# Mutating an antibody Fv against a MafI family immunity protein

The target, a MafI family immunity protein from Gammaproteobacteria: MSDSIDIKIANKKVSTLLNQCREVLCEDAIGEVVHYIEHSEPEIAFEGLLIELMQVDELPQNVDKISCIELGKHLNLDSESVLDDDFWAKFITFIQKPTGSS

The starting Fv, with heavy and light chains each numbered sequentially: VH: QVQLVESGGGVVQPGGSLRLSCAASGFTFSSSFMHWVRQVPGKGLEWVAIILDTGIWKYYADSVQGRFTISRDNSKKTLFLRMNSLRAEDTAVYYCAKQLNKERAFEYWGQGTLVTVSS VL: DIQMTQSPSTLSASVGDRVTITCRASQGVGDYLAWYQQKPGKAPKLLIYKASSLQSGVPSRFSGSGSGTEFTLTITSLQPEDFATYYCQQYVRRRTFGQGTKVEIK

The predicted pose of the binder on its target:
């Protein structure tokens, strides 16, 4: 139903986000995100990507924070987590930080 | 004929360490998400940790964060749990469990290995 | 955290009986609920996932129903091998389990 179309759209959006973030991520992290995109697991890919960004505590300036939050909600990560039990609270705190353009 | 066989349990003093192993067969281990779940006397079942198929991403229950390390060797089809700084409340039967594909339920369980932490 | 409460804690029944076990979640869990059977000295065995989907190899006398906060496991004709403890588990967040329902021979 909406699942297969939603997955294709979500994979594309996570891939775009990954490409915006490559310069701040290690190769293992990039490889993991790509792995889950290729296996049609966009919710794992997105949650893992944001956890990696939170670990390096950096979000590239060209990332649209509103679109990022909307993607997380589309993937139901505001009510369900796959990896980190407290992902959404941490993610919201992280995404709402002032970026390095102070 | 999926099989998960845990080993490495035993009696250890508080503050001690143990390493549990889980030998897997009868399914594609390298594409499966694997878990440790423990059964604590008087408290029932408690999820402990998850490790994803590649072994890179792993996450823990708050009660064991910083003390336990989950790992896997896909070539040997083996899951591990290294437990450090053990406490009396870690006394439990530890089960290795395979996740049911896209559902976050536990499709297959091992027979368990007993860990007893006592002075 | 989402607390899972089962009732009854213990249930006495005879072979052939219809057995009903309930599980209540402290918050809505949709249909992300599993049921497990555990016999003494054995590992848990998955019976039901997604509230009502029967796991492969599980007899059709087992069925699950419910959504949101209230769930039921039903055994329509209890067999001797069904005397065991049954657990529910939500897998929305933190994968928490009910405290168990022991089904005993009357």
């Amino acid at each position: 139903m909406s699942d297969s179309i939603d997955i294709k759209i979500a994979n594309k959006k996570v891939s775009t986000l990954l490409n915006q973030c490559r310069e701040v991520l290690c190769e293992d992290a990039i490889g993991e995100v790509v792995h889950y995109i290729e296996h049609s697991e966009p919710e794992i890919a997105f949650e893992g990507l944001l956890i990696e960004l939170m670990q390096v505590d950096e979000l590239p300036q060209n990332v649209d924070k509103i679109s990022c939050i909307e993607l997380g909600k589309h993937l139901n990560l505001d009510s369900e987590s796959v990896l980190d039990d407290d992902f959404w609270a941490k993610f919201i705190t992280f995404i709402q930080k002032p970026t390095g353009s102070s | 004929q999926v099989q998960l066989v845990e080993s490495g349990g035993g009696v250890v003093q508080p503050g001690g360490s143990l390493r549990l192993s889980c030998a897997a067969s009868g399914f594609t281990f390298s594409s499966s998400f694997m878990h440790w779940v423990r059964q604590v006397p008087g408290k029932g079942l408690e999820w402990v940790a998850i490790i994803l198929d590649t072994g890179i991403w792993k996450y823990y229950a708050d009660s064991v964060q910083g003390r336990f390390t989950i790992s896997r060797d896909n070539s040997k089809k083996t899951l591990f749990l290294r437990m450090n700084s053990l406490r009396a409340e870690d006394t439990a039967v530890y089960y290795c469990a395979k996740q049911l594909n896209k559902e976050r339920a536990f499709e297959y369980w091992g027979q368990g290995t007993l860990v007893t932490v006592s002075s | 955290d989402i607390q899972m409460t089962q009732s009854p804690s213990t249930l006495s029944a005879s072979v052939g009986d219809r057995v009903t076990i309930t599980c209540r979640a402290s918050q809505g869990v949709g249909d992300y609920l599993a049921w497990y059977q555990q016999k003494p000295g054995k590992a848990p065995k998955l019976l039901i996932y997604k509230a009502s989907s029967l796991q492969s190899g599980v007899p059709s006398r087992f069925s699950g129903s419910g959504s949101g906060t209230e769930f039921t496991l039903t055994i329509t004709s209890l067999q001797p091998e069904d005397f065991a403890t049954y657990y529910c588990q939500q897998y929305v967040r933190r994968r928490t389990f009910g405290q168990g329902t022991k089904v005993e021979i009357k």

All structures and binding effects described here are computed, and none has been measured.

## Light R93K and R94H

Light R93 grazes target S79 and D85, while light R94 packs on D85 and forms a salt bridge with D86. What do lysine and histidine do here?

Prediction: The pair is expected to enhance affinity and becomes the reference. Light H94 hydrogen-bonds to target D85, including through its backbone, which may suit this acidic loop. Light K93 barely reaches D85, but neither mutation is tested alone.

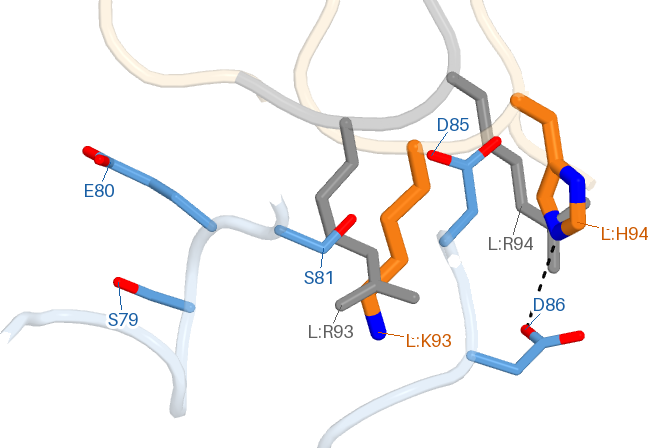
Light R93K and R94H near target D85 and D86, with old side chains gray, new ones orange and target residues blue. Only one of the repeated predictions is pictured each time, with dashes for its possible hydrogen bonds; the text counts only contacts that most of the models share.

## Heavy D53N, K102G and R104K

Heavy D53 hydrogen-bonds to target H35 and Y36, heavy K102 skims E41, and heavy R104 bonds to the S81 backbone. How does replacing all three fare?

Prediction: This variant is predicted to destabilize the complex. Heavy K104 gains a salt bridge with target D85, but heavy N53 bonds only to Y36 and heavy G102 has no steady contact. The losses may outweigh the gain.

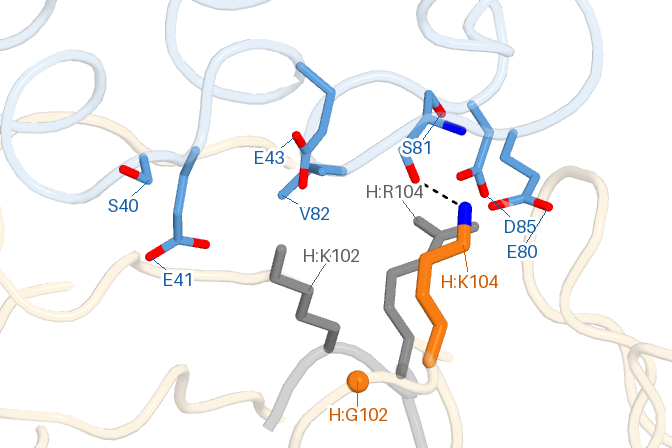
Heavy R104K and K102G near target E41, E43, S81 and D85.

## Heavy D53M and K102R

Heavy D53 bonds to target H35 and Y36, and heavy K102 only brushes E41. What follows from methionine and arginine?

Prediction: Expected affinity falls sharply, although heavy R102 forms salt bridges with target E41 and E43. Heavy M53 packs on H35 and Y36 without the H35 bond, so losing the short polar aspartate may be the cost.

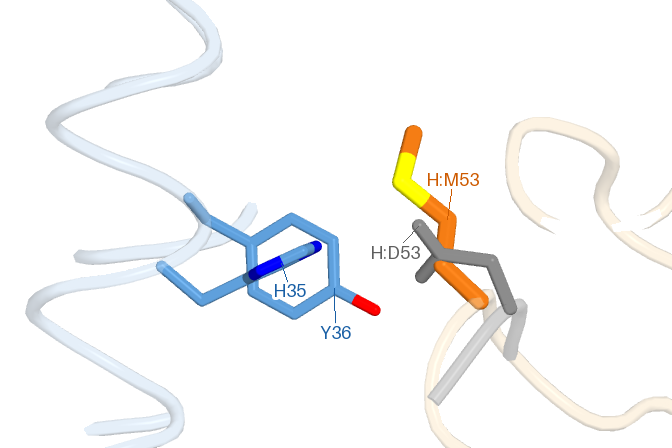
Heavy D53M beside target H35 and Y36.

## Heavy Y59H

Heavy Y59 rests on target L83 and D84 and hydrogen-bonds to D84. Does a smaller ring matter?

Prediction: Histidine is predicted to stabilize the complex, making this the new reference. Its contacts match those of tyrosine and do not explain the gain.

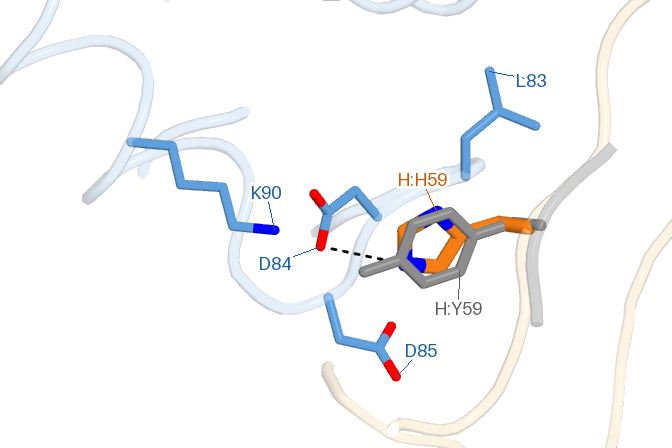
Heavy Y59H beside target L83 and D84.

## Heavy L52F

Heavy L52, in CDR-H2, lies against target Y36 and L83. How does phenylalanine fit?

Prediction: It is predicted to destabilize the complex severely. Heavy F52 additionally reaches target I44 and V82, but heavy W57 stops packing on E52 and light R95 loses a bond to the V82 backbone. The ring probably crowds the interface.

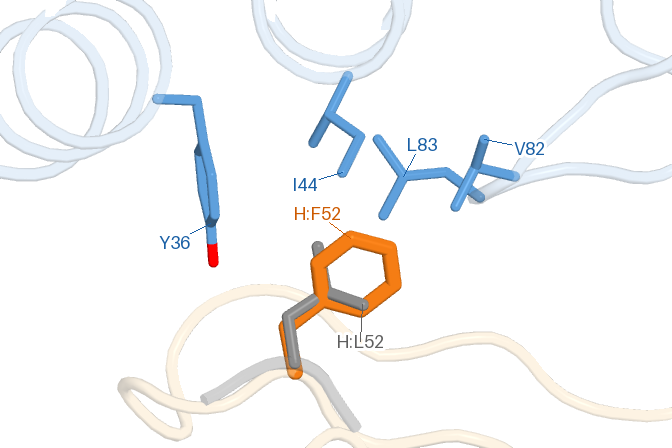
Heavy L52F among target Y36, I44, V82 and L83.

## Heavy I56Y, K58T and R104K

Heavy I56 packs on target E32, heavy K58 grazes L83, and heavy R104 bonds to the S81 backbone. What is the combined effect?

Prediction: The mutations are expected to enhance affinity and give the new reference. Heavy Y56 covers target D28, A29 and E32 and bonds to the A29 backbone. Heavy K104 adds a hydrogen bond to S81 and a salt bridge with D85, while heavy T58 stays peripheral. Broader helix coverage and charge pairing may both contribute.

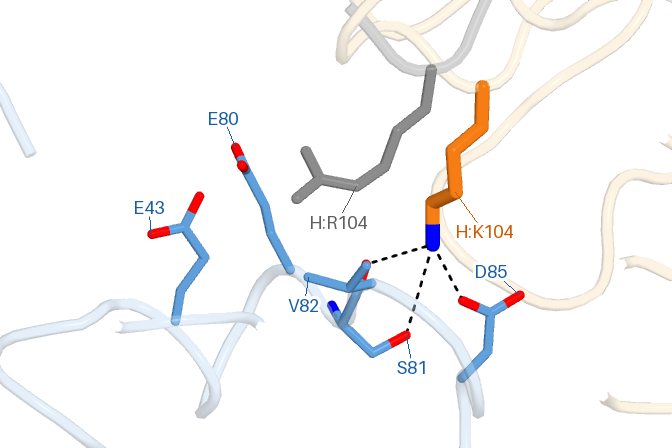
Heavy R104K near target E80, S81 and D85.

## Light R95I

Light R95, in CDR-L3, forms a salt bridge with target D85. What happens without its charge?

Prediction: Expected affinity is essentially unchanged, and the reference is kept. Light I95 hardly contacts D85, perhaps tolerably because heavy K104 also pairs with that aspartate.

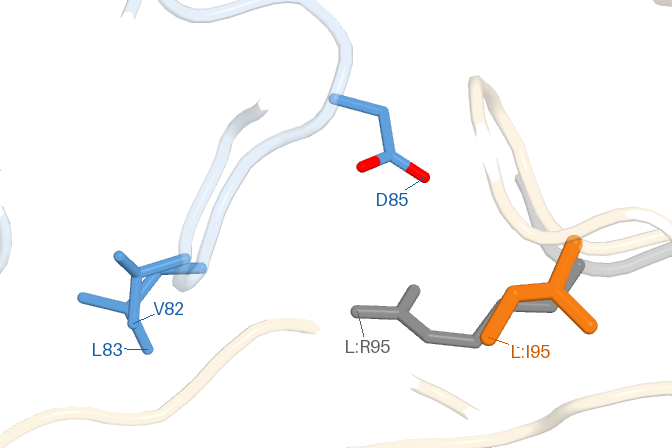
Light R95I near target V82, L83 and D85.

## Heavy Y56W and T58W

Heavy Y56 covers target D28, A29 and E32 and bonds to the A29 backbone, while heavy T58 skims L83. How do tryptophans compare?

Prediction: A large loss of affinity is expected. Heavy W56 keeps the packing but bonds to target E52 instead of A29, and heavy W58 still makes little contact. The added bulk may distort the loop's fit.

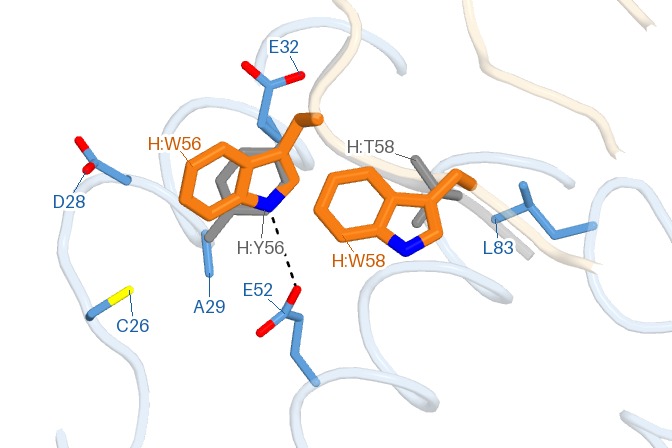
Heavy Y56W and T58W near target A29, E32, E52 and L83.

## Heavy H59Y, light K93R and H94K

Heavy H59 bonds to target D84, light K93 pairs with D86, and light H94 bonds to D85 and D86. What comes of exchanging all three?

Prediction: The changes are predicted to destabilize the complex. Light R93 keeps the salt bridge, but heavy Y59 lacks the bond to target D84 and light K94 the bond to D86. Histidines may fit this loop more closely.

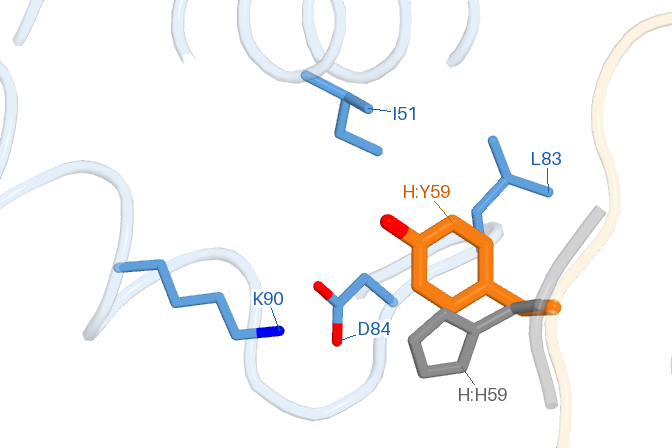
Heavy H59Y near target L83 and D84.

## Heavy W57Y and light K93N

Heavy W57 packs on target E32, V33, Y36, G48, E52 and L83 and bonds to E52. Light K93 pairs with D86. How do tyrosine and asparagine perform?

Prediction: Together they are expected to reduce affinity. Heavy Y57 keeps the E52 bond and adds one to the target G48 backbone, but no longer packs on V33 or E52. Light N93 loses the salt bridge. Either loss could be responsible.

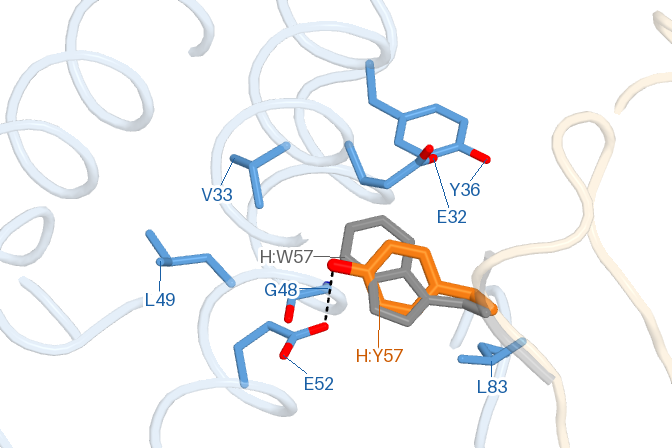
Heavy W57Y among target V33, Y36, G48 and E52.

## Heavy K102Y, K104T and light R95W

Heavy K102 pairs with target E41 and E43, while heavy K104 and light R95 pair with D85. What do neutral side chains do?

Prediction: The complex is predicted to be strongly destabilized. All these salt bridges vanish, and the replacements make little or no contact. Since light R95I is tolerated, the heavy lysines are the likelier cause, though tryptophan's bulk may contribute.

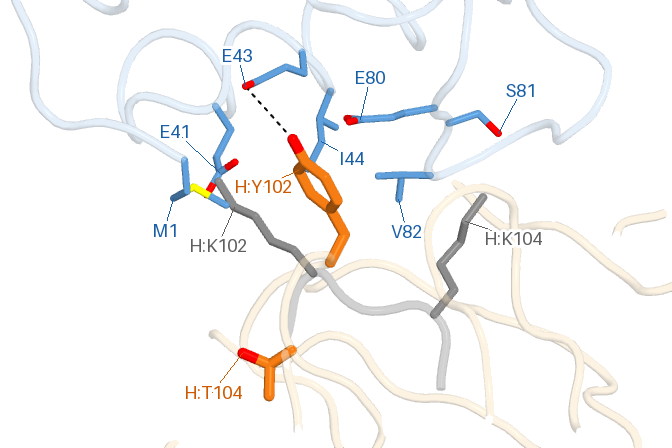
Heavy K102Y and K104T near target E41, E43 and S81.

## Heavy H59Y and light Y32S

Heavy H59 packs on target L83 and D84 and bonds to D84. Light Y32 packs on and bonds to E80. What do these swaps bring?

Prediction: Lower affinity is expected. Heavy Y59 reaches target I51 but loses the D84 bond, and light S32 barely reaches E80. Tyrosine at heavy 59 already trails histidine on its own, so the serine's share is uncertain.

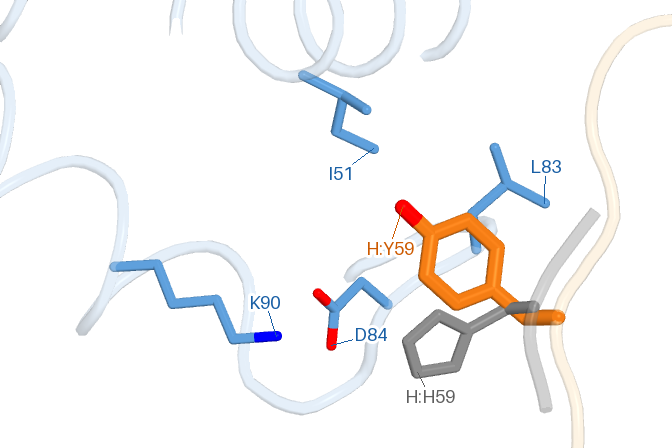
Heavy H59Y near target I51, L83 and D84.

## Heavy H59Y, K104R and light K93R

Heavy H59 bonds to target D84, heavy K104 engages S81 and D85, and light K93 pairs with D86. What if their starting residues return?

Prediction: The reversion is predicted to destabilize the complex. Heavy Y59 keeps its bond here, heavy R104 pairs with target E80 instead of D85, and light R93 loses the D86 salt bridge. Placement of charge may matter, though the tyrosine alone could explain the decline.

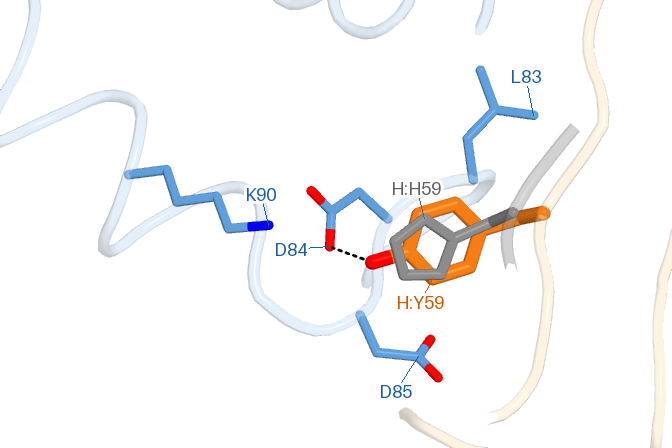
Heavy H59Y near target L83, D84 and D85.

## Heavy L52N and H59T

Both heavy L52 and H59 pack on target L83, and H59 bonds to D84. How do small polar residues fare?

Prediction: They are expected to reduce affinity greatly. Heavy N52 bonds to target Y36 and heavy T59 to the L83 backbone, but neither packs on L83. The new bonds probably cannot replace that nonpolar cover.

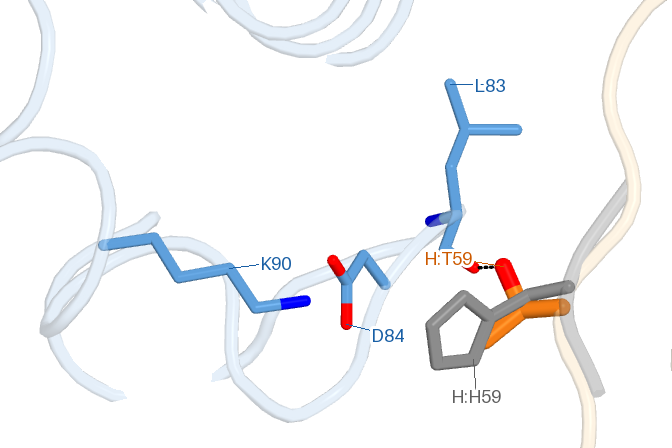
Heavy H59T beside target L83 and D84.

## Heavy L52F, Y56R and light K93S

Heavy L52 touches target L83, heavy Y56 bonds to the A29 backbone, and light K93 pairs with D86. What does this combination do?

Prediction: Marked destabilization of the complex is predicted. Heavy R56 trades the A29 bond for a salt bridge with target E52, and light S93 loses D86. Heavy F52 reaches I44 while heavy W57 again loses packing on E52, so crowding may suffice as an explanation.

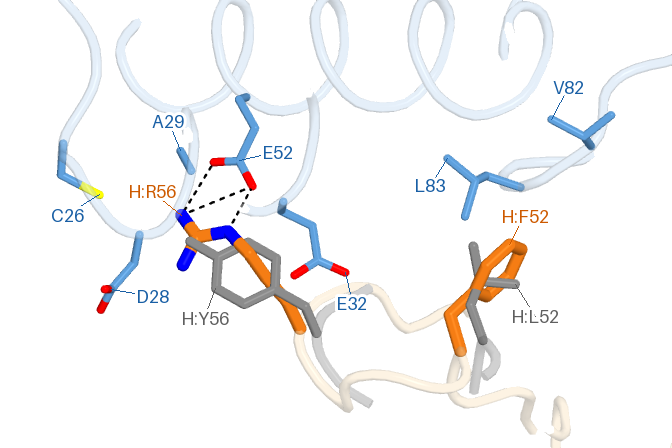
Heavy Y56R and L52F near target A29, E52 and L83.

## Heavy T54G and Y56I

Heavy T54 bonds to target E32 and packs on E32 and H35, while heavy Y56 covers D28, A29 and E32. What if both shrink?

Prediction: This is expected to reduce affinity. Heavy G54 barely contacts the target, and heavy I56 loses A29, probably loosening the hold on this helix.

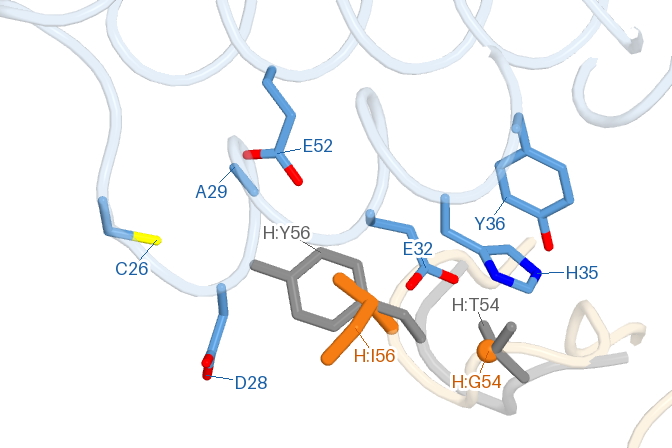
Heavy Y56I and T54G near target D28, A29, E32 and H35.

## Heavy I50L, D53E and T54G

Heavy I50 brushes target V82 and L83, heavy D53 bonds to Y36, and heavy T54 bonds to E32. How does the altered loop fare?

Prediction: It is predicted to destabilize the complex greatly. Heavy L50 packs on target L83 and heavy E53 adds a bond to H35, but heavy G54 loses the E32 bond and heavy Y56 its A29 bond. The loop may shift, though no single mutation can be blamed.

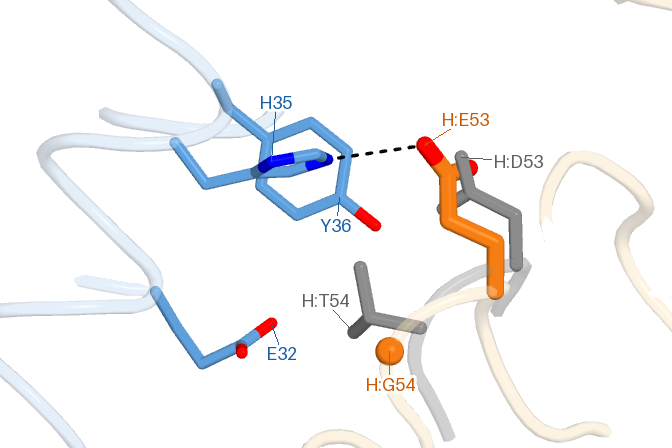
Heavy D53E and T54G near target E32, H35 and Y36.

## The resulting design

The best design carries heavy I56Y, K58T, Y59H and R104K with light R93K and R94H. Its interface is modelled with confidence, and its predicted affinity is far above the starting design's.

Its sequence: VH: QVQLVESGGGVVQPGGSLRLSCAASGFTFSSSFMHWVRQVPGKGLEWVAIILDTGYWTHYADSVQGRFTISRDNSKKTLFLRMNSLRAEDTAVYYCAKQLNKEKAFEYWGQGTLVTVSS VL: DIQMTQSPSTLSASVGDRVTITCRASQGVGDYLAWYQQKPGKAPKLLIYKASSLQSGVPSRFSGSGSGTEFTLTITSLQPEDFATYYCQQYVKHRTFGQGTKVEIK

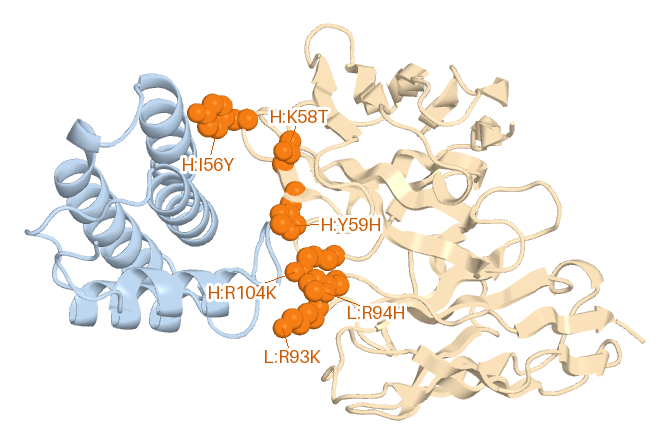
The whole final complex, with the target pale blue, the binder pale orange and side chains that differ from the start as orange spheres.

## What the target wants

Against the target's helices and L83, the predictions favor a closely fitted CDR-H2: leucine at heavy 52, short polar aspartate and threonine at 53 and 54, tyrosine at 56 and tryptophan at 57. Histidine at heavy 59 suits target L83 and D84.

Around the acidic patches, they favor positive charges and hydrogen-bond donors: heavy K102 for target E41 and E43, heavy K104 for S81 and D85, light K93 and H94 for D85 and D86, and light Y32 for E80. Light 95 can give up its charge. Most of these preferences come from combined mutations, and only those at heavy 52, heavy 59 and light 95 are tested singly.

The predictions argue against phenylalanine at heavy 52, tryptophans together at heavy 56 and 58, and combinations that remove heavy T54 or neutralize the CDR-H3 lysines. Extra contacts offer little when they come at the expense of the existing fit.